Mutations in a minibinder against a bacterial rhodanese domain

The target was a bacterial rhodanese domain-containing protein, possibly just one domain of it, with this sequence: MKLTFLFLFTFASFSLSAQETLEDLLQKYNTKNVAYISVQELAMPKTQAIILDAREFNEYQVSHLKNAIPVGYNEFDLQETTLQLNNKQQLIVVYCSLGIRSENIAKKLTKAGYTNVLNLYGGIFEWKNNGFEVYDSTETLTEKIHTFSPEWSKWLTSGEKVFN

The starting design was an 85-residue minibinder: MRPRRYRRFDADLARDMVEWIVEAGLEGDDELLRKFLEFFKQYGKQRRTFRRILFENPELIEQLEEEGPGDNPEYRKLVEYILSR

In silico complex, binder last:
């Protein structure tokens, strides 16, 4: 009885001290100095943005933010994307799973002369973790989120995890 | 050097939201006021977080009550809901 409680206490203490934060992860990978927008600000009724999904199309089909335009990551085409973007000063928000891939896409748009491009902090994972809605390929509400990889799935703490 | 700090609901966003709500009220944008009300009704956690920040920063409550249009019913309804327990 006492040994069981001592073991559980020791295990819990060790586990808590080892956790990397999302801020730590993004600081490590994101070196291009692209400004962020929070999921809370993007979700506000006042915010009017063109939203670009910078994931692979199969991830988009599982679910995406409402009205998001799928632009891809590996197959991102700047010319095709900019045909849909008529105003270079309009607010453009780029997202992926966590905000790592989308920094690269946001930088490409900034280099192309778009002056108001923001990266969604924590991507669709943070969006879902905060209880905001996502839509499937038929534009119907869903709880499903493609996790990108088993390693990254731990950053998604809400919804139904899908990967394949 | 500061773009990383939009990861959560903080006092800077709360100040912007107060300004947006007051401006919507003064402009008579009742549709936007209703959208804010529906937002806070749908996302109770976001309302509770906003309310907590407002009470930690009472000048923002004063701004909502003193700078907004006191006799606009949609504005009053929204502010009363935000501040309710």
């Amino acid at each position: 009885m006492k040994l069981t409680f001592l073991f559980l206490f020791t295990f819990a203490s060790f586990s808590l001290s080892a956790q990397e934060t999302l801020e730590d992860l993004l600081q490590k990978y994101n070196t291009k100095n692209v400004a962020y927008i929070s999921v809370q600000e993007l979700a506000m009724p006042k915010t009017q943005a063109i939203i670009l999904d910078a994931r692979e199309f199969n991830e988009y089909q599982v679910s995406h933010l409402k009205n998001a335009i799928p632009v891809g990551y590996n197959e991102f085409d700047l010319q095709e994307t900019t045909l849909q973007l008529n105003n270079k000063q309009q607010l453009i928000v780029v997202y992926c799973s966590l905000g790592i891939r989308s920094e690269n896409i946001a930088k490409k748009l900034t280099k192309a002369g778009y002056t108001n491009v923001l990266n969604l902090y924590g991507g669709i994972f943070e969006w879902k973790n905060n209880g905001f809605e996502v839509y499937d390929s038929t534009e119907t509400l869903t709880e499903k989120i493609h996790t990108f990889s088993p390693e990254w799935s731990k950053w998604l703490t809400s919804g139904e995890k899908v990967f394949n | 050097m500061r773009p990383r700090r939009y990861r959560r609901f903080d006092a800077d966003l709360a100040r912007d939201m107060v300004e947006w709500i007051v401006e919507a009220g003064l402009e008579g944008d009742d549709e936007l006021l209703r959208k804010f009300l529906e937002f806070f009704k749908q996302y109770g956690k976001q309302r509770r977080t906003f309310r907590r920040i407002l009470f930690e920063n009472p000048e923002l409550i004063e701004q909502l009550e003193e700078e907004g249009p006191g006799d606009n019913p949609e504005y009053r309804k929204l502010v009363e809901y935000i501040l309710s327990r």

The site on the target centred on the loop and helix residues from Tyr36 to Thr47, along with Glu23, Leu118, Tyr121 and the stretch from Asn130 to Glu133. All structures and binding effects described here were computed, not measured. Each design was made from, and compared with, the best one so far, called the baseline.

With tyrosine in place of Gln42, in its second helix, the binder was predicted to grip the target about as tightly as the starting design. Both side chains hydrogen-bonded to target Glu133, and the ring's added packing against that residue brought no evident benefit. Gln42 stayed.

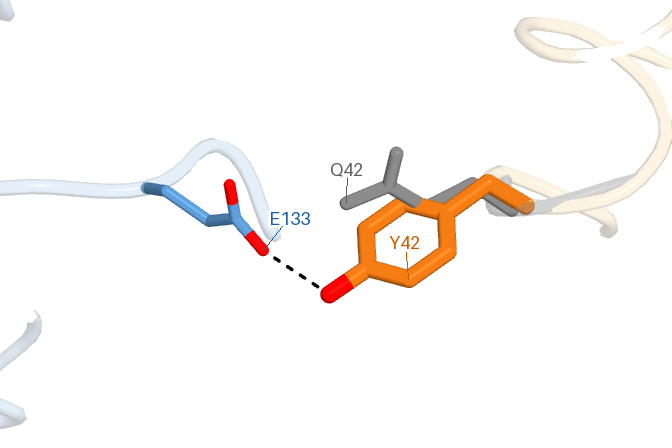
Tyrosine (orange) in place of Gln42 (gray), with target Glu133 (blue). In every panel, a dashed line is a polar contact in that particular model; some don't hold up in repeat predictions, and the text doesn't count them.

For tryptophan in place of Arg4, in the binder's N-terminal loop, the prediction was essentially unchanged affinity. Arginine had rested against target Tyr36, whereas tryptophan found no lasting partner, which suggested that this packing mattered little. The mutation was not kept.

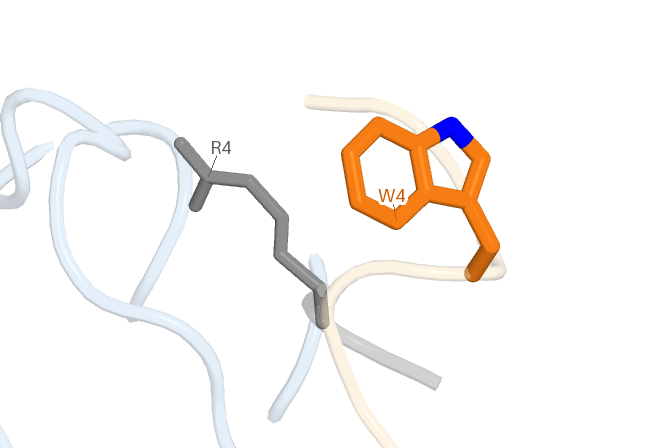
Tryptophan in place of Arg4, with the old binder laid onto the new pose and no target residue near enough to draw.

Aspartate in place of Phe39, in the second helix, brought a large loss in modelled binding. The phenylalanine had lain against target Ala43, Met44, Pro45 and Phe132, and with aspartate the binder could not be placed reliably. A small, charged group presumably could not stand in for a ring on so hydrophobic a patch. Phe39 stayed.

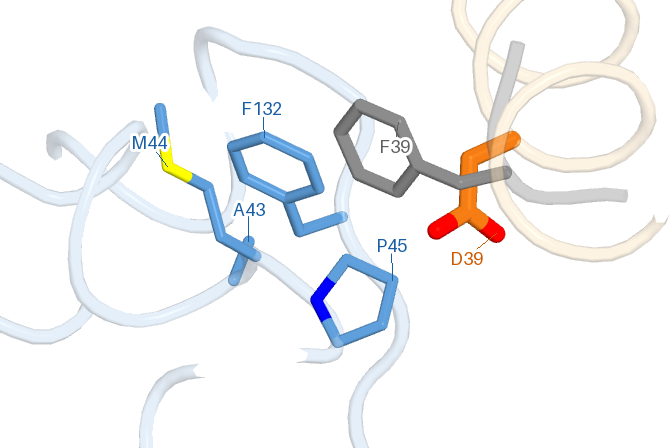
Aspartate in place of Phe39, with target Ala43, Met44, Pro45 and Phe132.

The design with arginine in place of Tyr6, in the N-terminal loop, was expected to bind far more strongly than the baseline. Both residues made a backbone-to-backbone hydrogen bond with target Ser38. Tyrosine had leaned on target Tyr36, while arginine lay against target Glu41 and formed a salt bridge with it. That charge pairing probably explained the gain, and this design became the baseline.

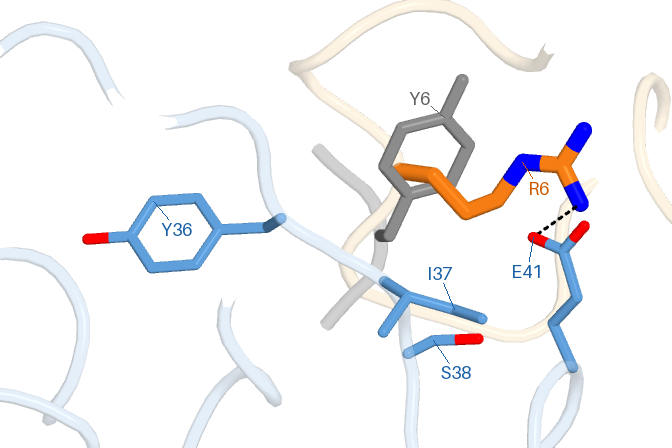
Arginine in place of Tyr6, with target Tyr36, Ile37, Ser38 and Glu41.

With isoleucine in place of Arg6 and lysine in place of Trp20, in the first helix, predicted binding was weaker. Isoleucine kept the backbone bond but lost both contacts with target Glu41. Lysine still touched target Lys46 but gave up the tryptophan's packing on target Met44. A new salt bridge from binder Glu23 to target Lys46 apparently did not compensate. Either mutation could have been responsible, and both were dropped.

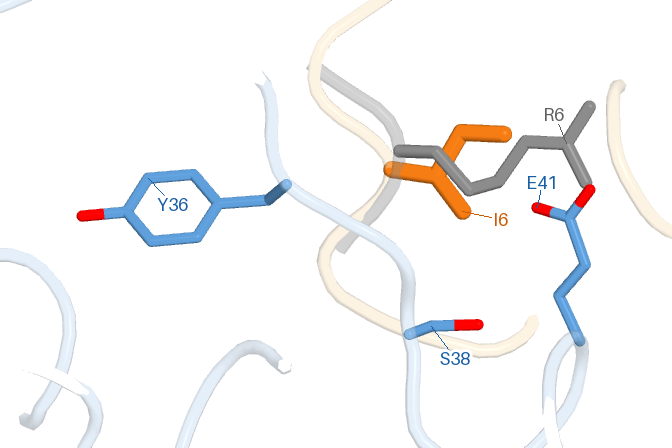
Isoleucine in place of Arg6, with target Tyr36, Ser38 and Glu41.

Histidine in place of Arg6 underperformed the baseline in predicted binding. The backbone bond to target Ser38 survived, but the salt bridge to target Glu41 did not, as would be expected of a shorter, mostly neutral side chain. New packing of binder Arg4 on target Leu118 and binder Trp20 on target Glu41 did not seem to make up for it. Arg6 stayed.

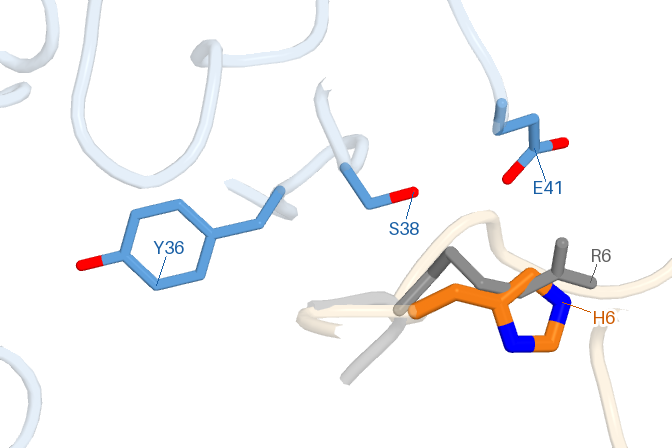
Histidine in place of Arg6, with target Tyr36, Ser38 and Glu41.

Given proline in place of Phe9, in the N-terminal loop, and valine in place of Phe39, the binder was predicted to hold the target far more loosely. Proline lost the contact with target Gln40, and valine reached target Met44 and Pro45 but no longer Ala43 or Phe132. The binder shifted, breaking the bonds from its Arg6 to target Ser38 and Glu41 and from its Arg7 to target Glu23. Instead, binder Arg8 paired with target Glu41, and binder Gln46 packed against target Gln40 and hydrogen-bonded to its backbone. The two rings may have helped seat the binder, though their effects could not be separated. Both were retained.

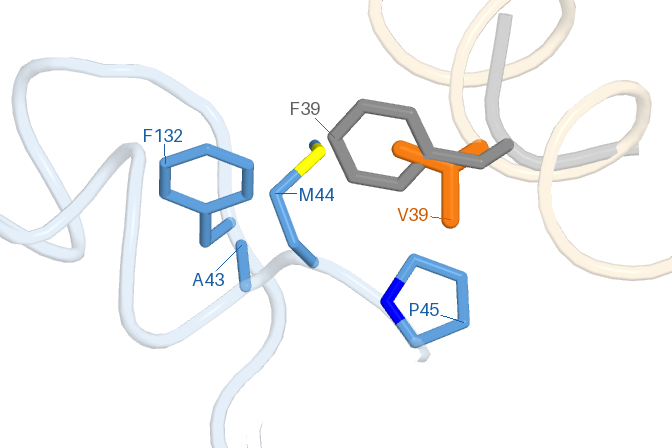
Valine in place of Phe39, with target Ala43, Met44, Pro45 and Phe132.

For tyrosine in place of Met17, in the first helix, the computed outcome was a loss of affinity. Tyrosine kept the packing on target Met44 and added a hydrogen bond to the backbone of target Gln40, while binder Trp20 and Phe36 gained contacts with target Glu41 and Met44, respectively. These contacts did not explain the loss. The mutation was dropped.

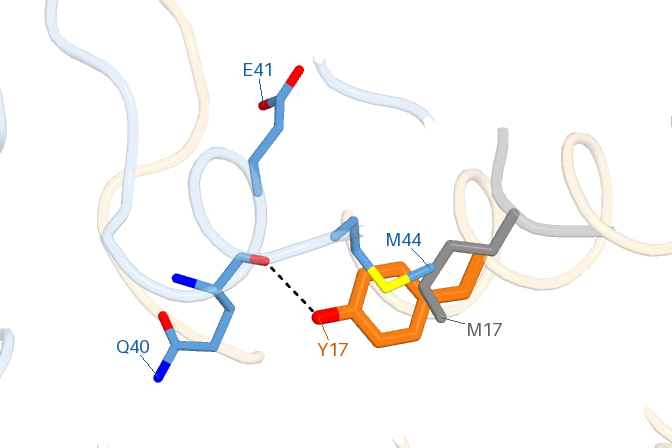
Tyrosine in place of Met17, with target Gln40, Glu41 and Met44.

Isoleucine in place of Arg7, in the N-terminal loop, together with lysine in place of Gln42, brought a gain in modelled binding. Isoleucine gave up the salt bridge to target Glu23 but kept the packing on target Tyr36 and Tyr121, rings that suit a nonpolar neighbour. Lysine turned the hydrogen bond with target Glu133 into a salt bridge. Neither mutation could be credited alone, and both entered the baseline.

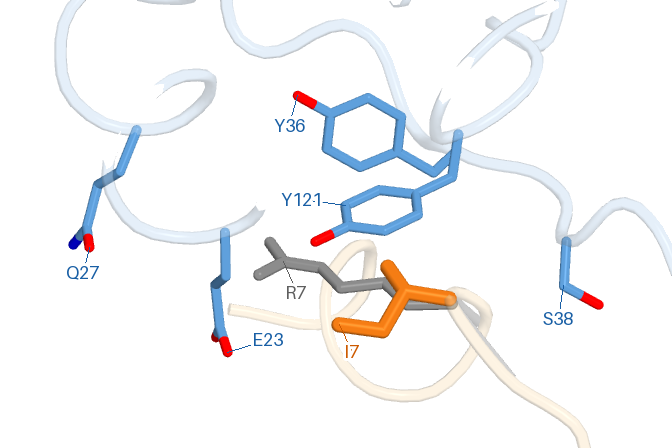
Isoleucine in place of Arg7, with target Glu23, Gln27, Tyr36, Ser38 and Tyr121.

The design with leucine in place of Arg6 and alanine in place of Leu32, in the second helix, was expected to bind far more weakly. Leucine at position 6 kept the backbone bond but could not pair with target Glu41, and alanine lost the packing that Leu32 had made on target Pro45 and Lys46. Binder Asp16 no longer sat near the like charge of target Glu41, but any relief was apparently outweighed. Neither mutation was kept.

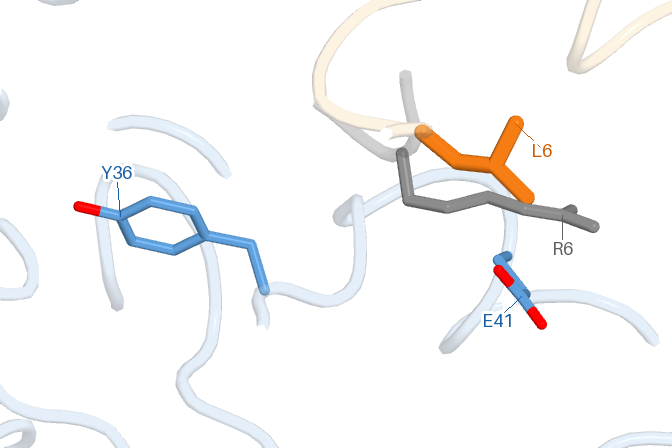
Leucine in place of Arg6, with target Tyr36 and Glu41.

With tyrosine in place of Gln46, in the third helix, predicted binding was weaker. Like glutamine, tyrosine touched target Phe132. It also reached target Gln40 and hydrogen-bonded to both the backbone and side chain of target Asn130. The added contacts left the result unexplained, and Gln46 stayed.

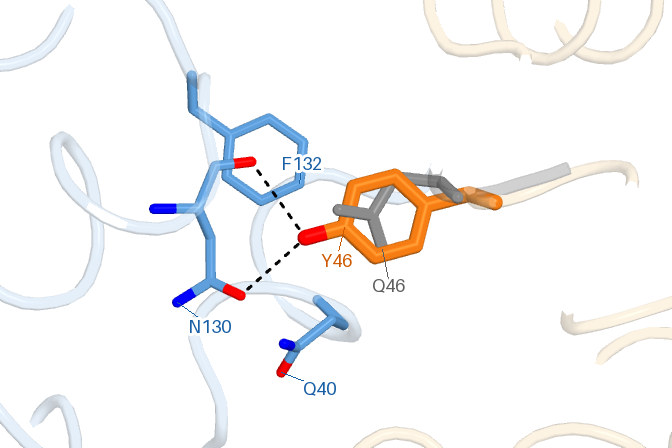
Tyrosine in place of Gln46, with target Gln40, Asn130 and Phe132.

Threonine in place of Ile7 roughly matched the baseline in predicted affinity. Both beta-branched residues sat against target Tyr36 and Tyr121, so a smaller, more polar side chain seemed adequate there. The baseline kept Ile7.

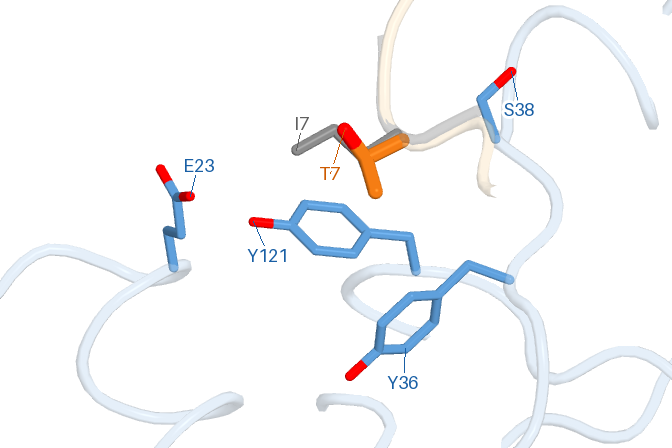
Threonine in place of Ile7, with target Glu23, Tyr36, Ser38 and Tyr121.

Once it had isoleucine in place of Met17, the binder was predicted to grip the target more tightly. Both residues packed against target Met44, so the contacts alone gave no reason. A compact, less flexible side chain may have fitted better than either methionine or the bulky tyrosine. This design became the baseline.

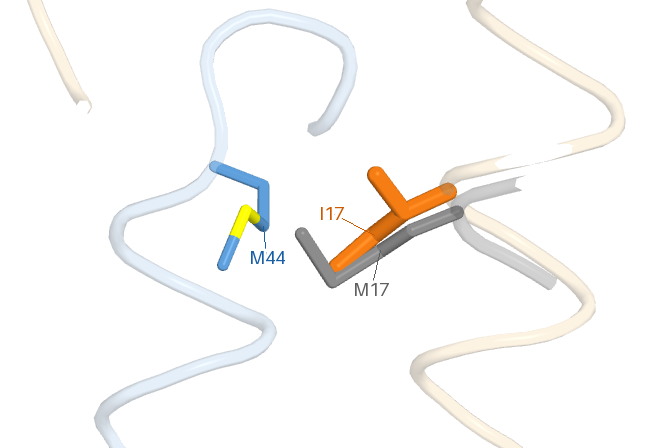
Isoleucine in place of Met17, with target Met44.

For tyrosine in place of Arg6 and glutamate in place of Gln46, the prediction was a large loss of affinity. Arginine had bonded to target Ser38 and Glu41, and glutamine had touched target Phe132, but the new complex could not be modelled with confidence. Tyrosine had already fared much worse than arginine at position 6, so glutamate's share was unclear. Both mutations were dropped.

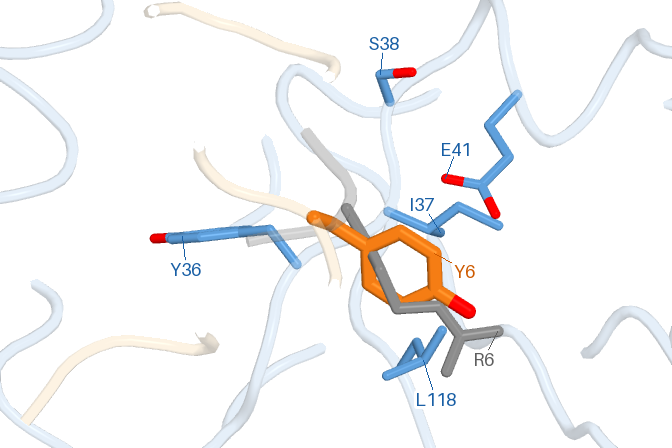
Tyrosine in place of Arg6, with target Tyr36, Ile37, Ser38, Glu41 and Leu118.

Glutamate in place of Arg4, with methionine in place of Ile17, led to a loss in modelled binding. In this baseline Arg4 formed a salt bridge with target Glu41, whereas glutamate made no stable contact. Methionine still touched target Met44, but it undid an earlier gain, which might alone have accounted for the loss. Neither mutation was kept.

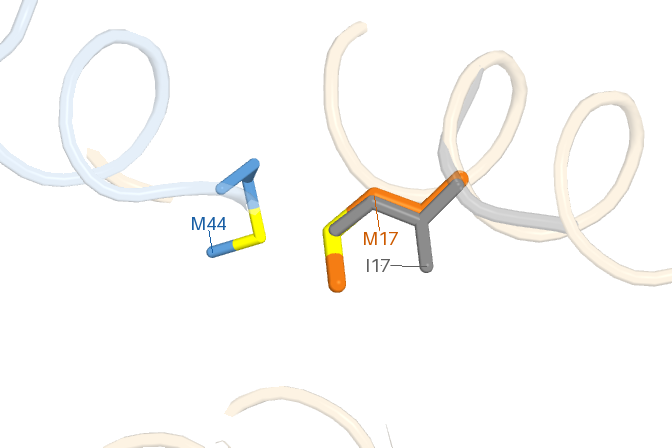
Methionine in place of Ile17, with target Met44.

The best design carried arginine in place of Tyr6, isoleucine in place of Arg7, isoleucine in place of Met17 and lysine in place of Gln42. Its interface was modelled with confidence, and it was predicted to bind far better than the start. Its sequence was: MRPRRRIRFDADLARDIVEWIVEAGLEGDDELLRKFLEFFKKYGKQRRTFRRILFENPELIEQLEEEGPGDNPEYRKLVEYILSR

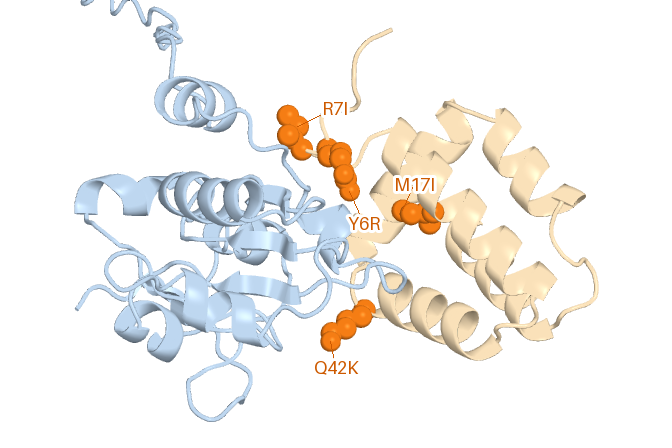
The final complex, with the target in pale blue, the binder in pale orange and the side chains that differ from the start as orange spheres.

Overall, the predictions favored hydrophobic cover for target Met44, Pro45 and Phe132, flanked by positive charges facing the target's glutamates. The clearest preferences in the binder were for a large nonpolar ring at position 39, arginine at 6 to pair with target Glu41, and isoleucine at 17. Support for Phe9, Trp20, Leu32 and a lysine at 42 facing target Glu133 came only from paired mutations. Position 7 accepted isoleucine or threonine against the target's tyrosines. The predictions disfavored removing the charge at position 6, putting a small or acidic residue at 39, and placing tyrosine at 17 or 46, where extra contacts came with weaker computed binding.